Q: The target is 2-amino-4-hydroxy-6-hydroxymethyldihydropteridine pyrophosphokinase from Mycobacterium leprae: MTRVVLSIGSNLGDRLAWLQSAVDGLGDAVVAVSPVYDTVPWGAVEQRSFLNAVVIADGPAYDTKAWLCRAQELERNAGRVRGQRWGARTLDVDLISCYQTSGATTGAVEVITCESNLTLPHPRAHLRAFVLVPWLAVDSDAELTVAGRAQRVDRLLAEMEPTEREGVRLTNLTLKLKRSSPARPVSPKSD

The starting minibinder is: PPNYNDETLRHIQAHYEGVIAHFERKLKYGSFSRYPAEREMTREDLKEAREDYEQFLKDYGLKPN

A model of the two together, with the target as the first chain:
Amino acid sequence: MTRVVLSIGSNLGDRLAWLQSAVDGLGDAVVAVSPVYDTVPWGAVEQRSFLNAVVIADGPAYDTKAWLCRAQELERNAGRVRGQRWGARTLDVDLISCYQTSGATTGAVEVITCESNLTLPHPRAHLRAFVLVPWLAVDSDAELTVAGRAQRVDRLLAEMEPTEREGVRLTNLTLKLKRSSPARPVSPKSD
Amino acid sequence: PPNYNDETLRHIQAHYEGVIAHFERKLKYGSFSRYPAEREMTREDLKEAREDYEQFLKDYGLKPN
Repeated sequence: MTRVVLSIGSNLGDRLAWLQSAVDGLGDAVVAVSPVYDTVPWGAVEQRSFLNAVVIADGPAYDTKAWLCRAQELERNAGRVRGQRWGARTLDVDLISCYQTSGATTGAVEVITCESNLTLPHPRAHLRAFVLVPWLAVDSDAELTVAGRAQRVDRLLAEMEPTEREGVRLTNLTLKLKRSSPARPVSPKSD
Repeated sequence: PPNYNDETLRHIQAHYEGVIAHFERKLKYGSFSRYPAEREMTREDLKEAREDYEQFLKDYGLKPN
């Protein structure tokens, strides 16, 4: 059993519909979806902003490579023909962190990997308010390992430049869950 | 490459230019004391963003703004 934290984003086309396609494609794997945020683009020219959200999903039979393949499939289904990292895109689905449950214990083990095509936790997530703000909104106890040390997401945000945080604004848009099973807890209580 | 209309192409071009300017400002004015490895990561990101922009311009027959 693995649990993944995914960051989803869009700044091209029908942005909300593309985010919704990611949630719909994950289906019953979805544990929780954050509110939708509007992210001010970098630079001087005012253009269409990003819509961003975070999705938490469980995969009973998924390893980290399976999650990467799934993310890439969701991007392809949204019409992403080629992975240009810094371009405007219909849909980005990024793996932020992954946890592996080794049984009935409460001790989920964070997956740490650094391969040519996948680094977990995401090497830039701690710098990105458009990742951390939605993540904190869906998991108030969220943590991210940075340089080998687990750090609270709320602290990482508090230490960011205020202008970076201010560029991420809550919208009234929502992503809808389709669920055939009871909802699962996002942040387990301490046992 | 997709057949974007002119408005969409202007949006994509402005996006690339904004990303590049962001990394340029971060390297010139940013602090790296808390996360020293970020300097080299930002250099790599800027290089990649410039390459992506060059390819976009070539694909659509555009010139930089």

A: All structures and outcomes here are computed predictions about the binding interface, not measurements.

Q: What does D45E+A49L do? In the binder's second helix, Asp45 forms salt bridges with target Arg85 and Arg124, and both it and Ala49 touch target Trp86.

A: The pair is predicted to be severely damaging. No reliable binding arrangement emerges, so the new contacts are unknown. Larger side chains may crowd Trp86, but neither mutation can be singled out.

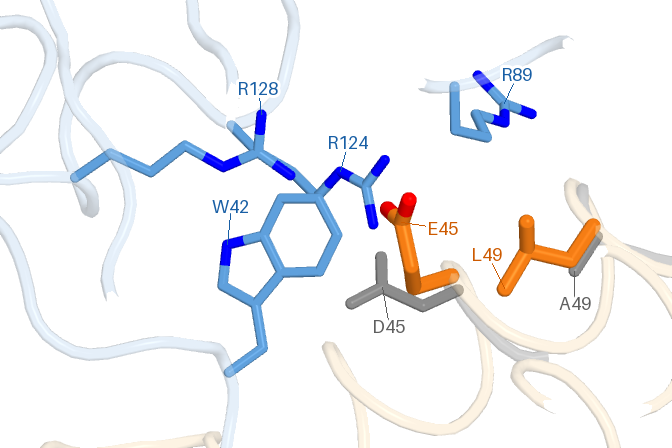
D45E+A49L near target Trp42, Arg89, Arg124 and Arg128, with the old binder overlaid on the new pose, old side chains gray, new ones orange and target residues blue. These views use one predicted model apiece and draw its polar contacts as dashes; a bond that most other predictions lack is treated as absent in the text.

Q: And H22R+D52E? Binder His22, in the first helix, rests on target Trp42. Binder Asp52, in the second, touches target Gln84 and hydrogen-bonds to the backbone of Arg85 and Trp86.

A: This design is predicted to bind more tightly and becomes the baseline. Arg22 only grazes the target, while Glu52 keeps the backbone bonds and adds one to target Gly87. Its longer reach may suit that loop, though either mutation could contribute.

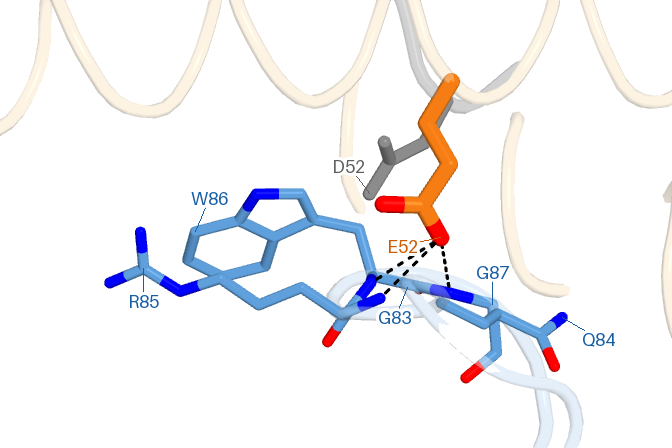
D52E beside the target loop from Gly83 to Gly87.

Q: What about E38T, where the binder's second helix meets target Leu127?

A: It is predicted to be tolerated, with no real change, so the baseline stays. Thr38 still touches Leu127, suggesting that this contact needs no negative charge.

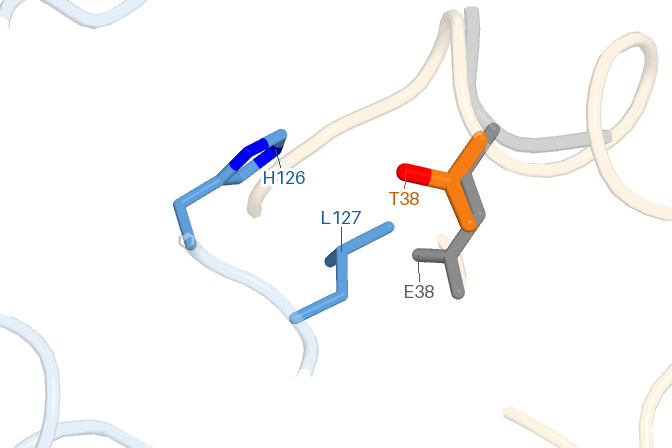
E38T with target His126 and Leu127.

Q: How does H11S+G18I fare in the first helix? Binder His11 bonds to the backbone of target Asn11 and touches Arg48; binder Gly18 has no lasting contact.

A: Predicted binding is about the same, and the pair is not kept. Ser11 only brushes the target, while Ile18 meets target Pro41, Ala44 and Gln47. A loss and a gain may cancel.

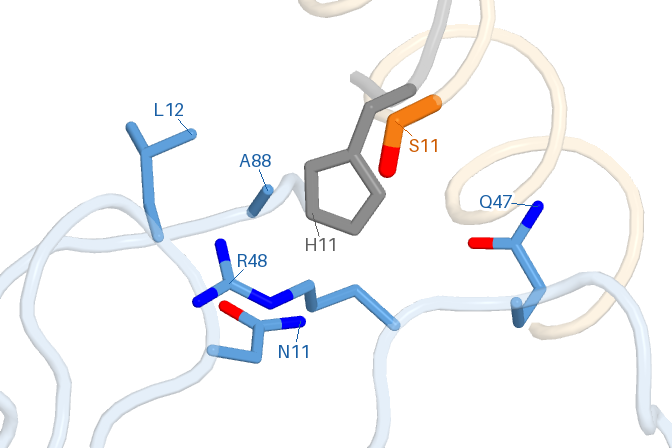
H11S near target Asn11, Gln47 and Arg48.

Q: What if D45Q removes the binder charge that pairs with target Arg85 and Arg124?

A: The design is predicted to bind more weakly, so Asp45 stays. Gln45 touches target Trp86 but loses the salt bridges, which suggests that the charge matters.

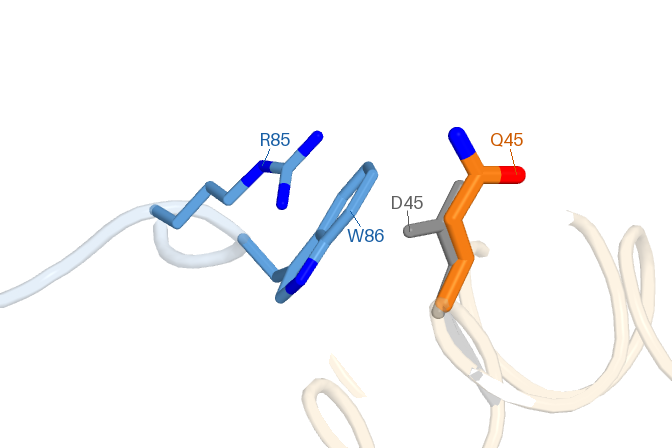
D45Q near target Arg85 and Trp86, with the old binder overlaid on the new pose.

Q: And Y4E+T8V? Tyr4, in the binder's opening loop, lies against target Leu12, which binder Thr8 grazes from the first helix.

A: These mutations are predicted to be damaging and are dropped. Glu4 makes no persistent contact, and Val8 still only grazes Leu12. A carboxylate is probably a poor partner for leucine, though its effect is not isolated.

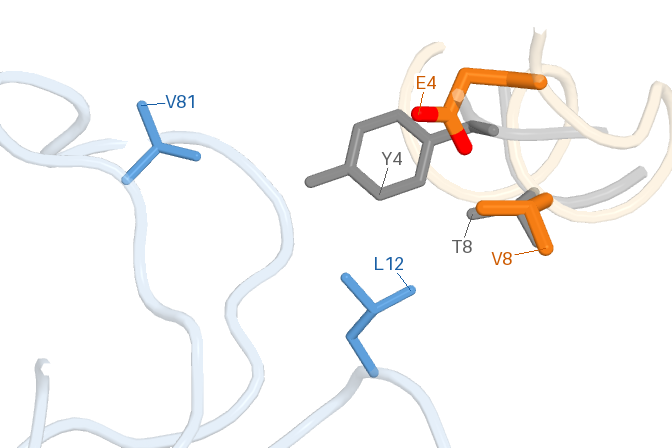
Y4E+T8V with target Leu12 and Val81.

Q: What happens with P2Y+Y4V in that loop? Binder Pro2 touches target Val81, alongside Tyr4 on target Leu12.

A: Weaker binding is predicted, leaving the baseline unchanged. Neither new residue settles on the target. The loop may need its original shapes more than hydrophobicity alone.

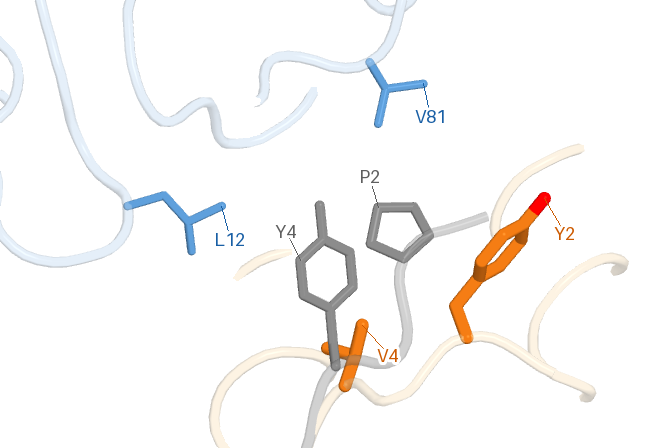
P2Y+Y4V with target Leu12 and Val81.

Q: What about D45Q+E48D? Binder Asp45 pairs with the target arginines, and Glu48, a helical turn away, forms a salt bridge with target Arg85 and a hydrogen bond with Trp86.

A: This design is predicted to bind far more weakly and is set aside. Its placement is too uncertain to assign contacts. Since it fares worse than D45Q alone, shortening Glu48 probably adds harm.

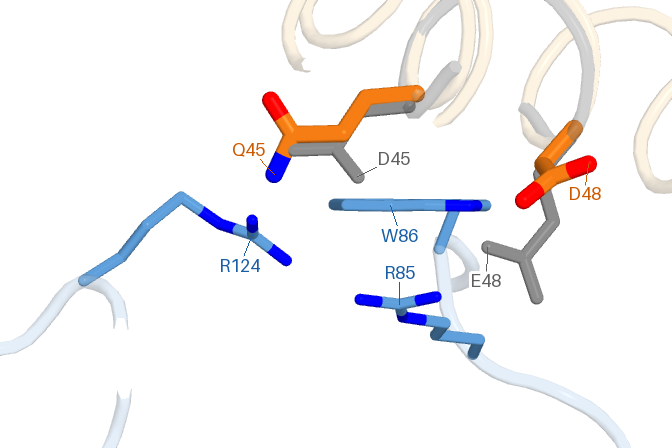
D45Q+E48D with target Arg85, Trp86 and Arg124.

Q: And Y35W? Tyr35, in the loop between the binder's helices, sits against target His126, Leu127 and Val146.

A: The mutation is predicted to be advantageous and joins the baseline. Trp35 keeps those partners and reaches target Leu156. Its larger ring probably covers this mostly hydrophobic patch more fully.

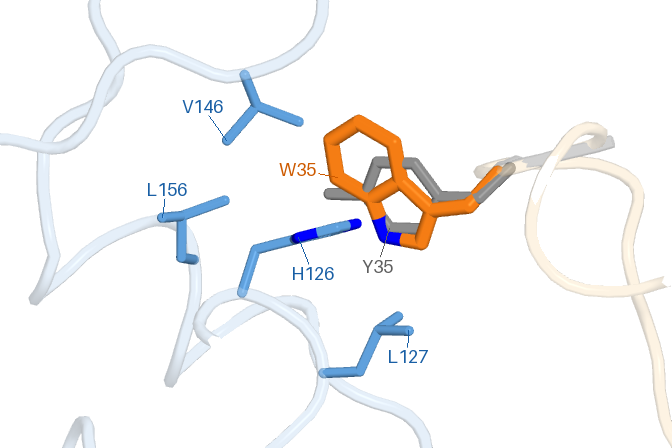
Y35W with target His126, Leu127, Val146 and Leu156.

Q: How about R34K+D45W? Binder loop residue Arg34 holds target Glu159 through packing, a salt bridge and a backbone hydrogen bond. Binder Asp45 now pairs with target Arg124 and touches Trp86.

A: Much weaker binding is predicted, so neither is kept. Lys34 retains only the backbone bond, and Trp45 lies against Trp86 and Arg124 with no charge to offer. The lost salt bridges are a plausible cause.

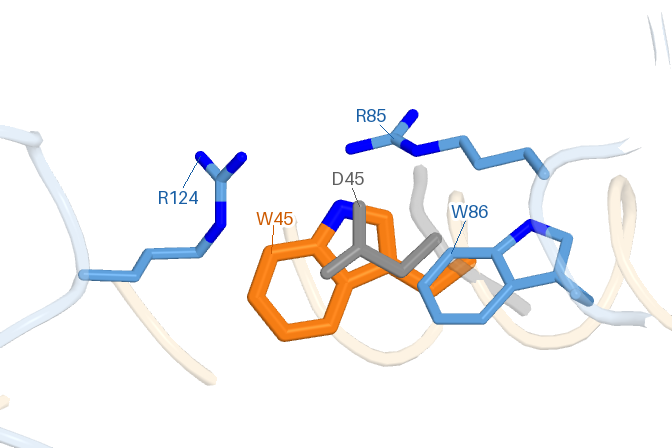
D45W with target Arg85, Trp86 and Arg124.

Q: What does Y16Q+E48M do? Tyr16, in the binder's first helix, touches target Trp86 and Gly87, while binder Glu48 bonds with target Arg85 and Trp86.

A: The pair is predicted to be very damaging, and the baseline stands. Gln16 touches only Gly87, and Met48 packs without the polar bonds. Both changes may loosen the hold around Trp86.

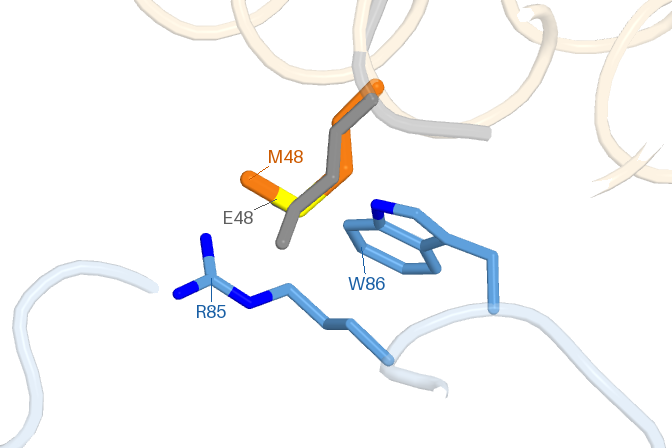
E48M with target Arg85 and Trp86.

Q: And V19E+R34Y? Val19, in the binder's first helix, rests on target Trp86, and binder Arg34 pairs with target Glu159.

A: This design is predicted to bind much more weakly and is dropped. Glu19 hardly reaches Trp86, while Tyr34 hydrogen-bonds to Glu159 without a salt bridge. Either the charge beside the ring or the lost pairing could be responsible.

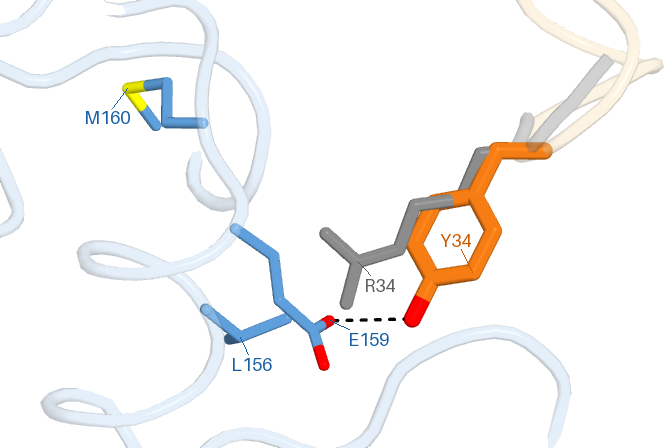
R34Y with target Leu156, Glu159 and Met160.

Q: What about I12V+R25I in the first helix? Binder Ile12 touches target Leu12 and Ala88, and binder Arg25 skims target Trp42.

A: The design is predicted to bind slightly more tightly and becomes the baseline. Val12 keeps only Ala88, but Ile25 settles on Trp42, and binder Arg22 gains target Pro41. Better packing there may explain the small gain, though the mutations are not separated.

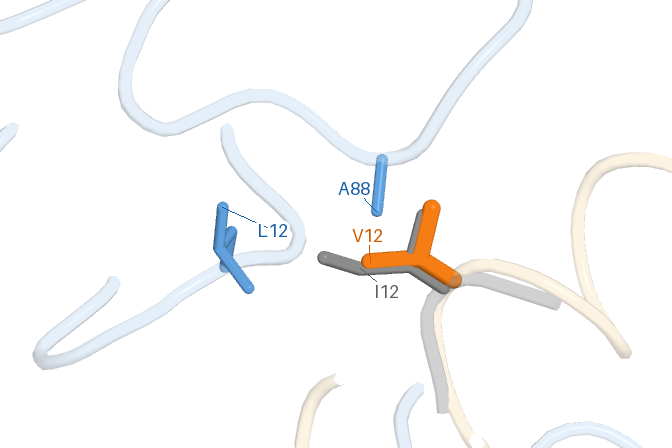
I12V with target Leu12 and Ala88.

Q: What if V19W enlarges the binder's valine against target Trp86?

A: That is predicted to be damaging, so Val19 stays. Trp19 still touches Trp86, but binder His15 loses its bond to that residue's backbone. The bulk may displace its neighbors.

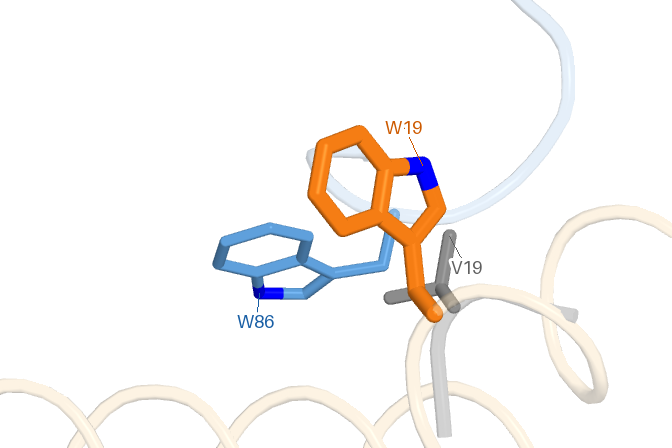
V19W with target Trp86.

Q: And the reversal R22H? Binder Arg22 now touches target Pro41 and Trp42 and forms a salt bridge with Glu46.

A: The binder is predicted to bind more weakly, so Arg22 remains. His22 keeps only Trp42, which binder Ile25 no longer touches. Arginine's reach and charge appear useful in this baseline.

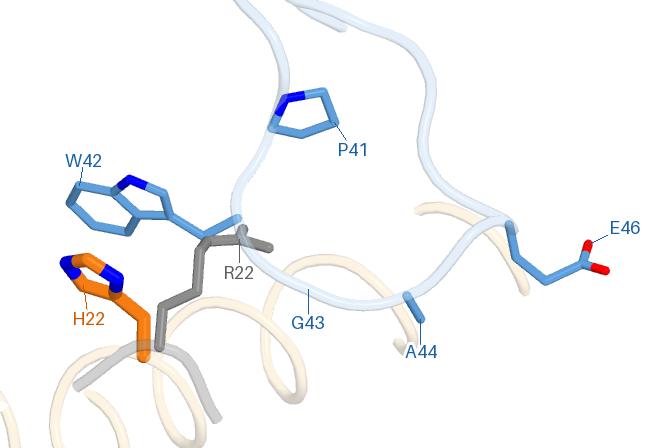
R22H near target Pro41, Trp42 and Glu46.

Q: What about R22H+W35Y, which replaces that arginine and also binder Trp35 on the target patch around Leu127 and Leu156?

A: The pair is predicted to be damaging and is not kept. His22 again touches only target Trp42, and Tyr35 loses Leu156. Shorter reach probably matters, although the setback is broadly like that of R22H alone.

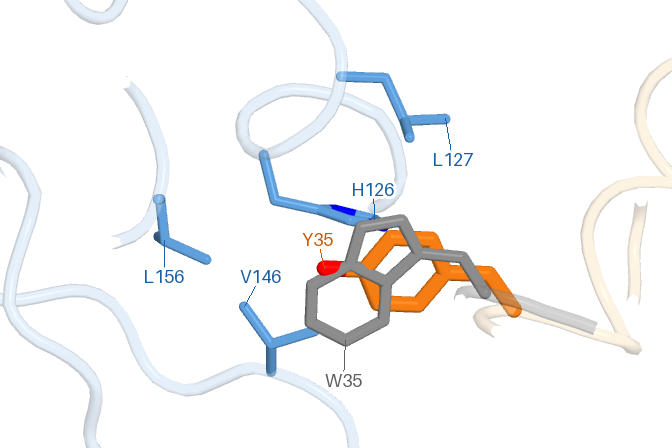
W35Y with target His126, Leu127, Val146 and Leu156.

Q: Which design comes out best?

A: The one carrying I12V+H22R+R25I+Y35W+D52E: PPNYNDETLRHVQAHYEGVIARFEIKLKYGSFSRWPAEREMTREDLKEAREEYEQFLKDYGLKPN

It is predicted to bind far more tightly than the start, with moderate confidence in the modelled interface.

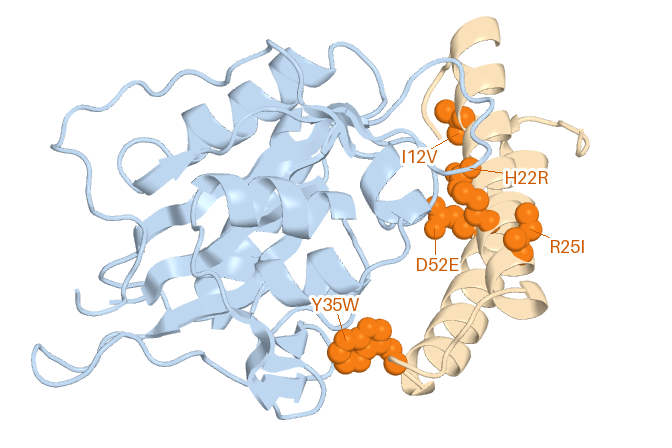
The final complex, with the target pale blue, the binder pale orange and side chains that differ from the start as orange spheres.

Q: What does this target want from a binder?

A: The predictions favor surrounding target Trp86 and its loop with binder His15, aromatic Tyr16 and Phe23, and compact Val19 and Ala49. They favor acids nearby: binder Asp45 and Glu48 for target Arg124 and Arg85, and Glu52 for the loop backbone, though D52E is never assessed alone.

Single mutations support tryptophan at binder position 35 for the hydrophobic patch, and arginine at 22 near target Trp42 and Glu46. Evidence for binder Pro2, Tyr4, Ile25 and Arg34 comes only from paired mutations, while position 38 tolerates threonine.

The predictions disfavor neutralizing binder position 45 or putting tryptophan at 19. Less directly, they argue against shortening or neutralizing Glu48, enlarging positions 45 and 49 together, and placing an acid at the hydrophobic contacts made by positions 4 and 19.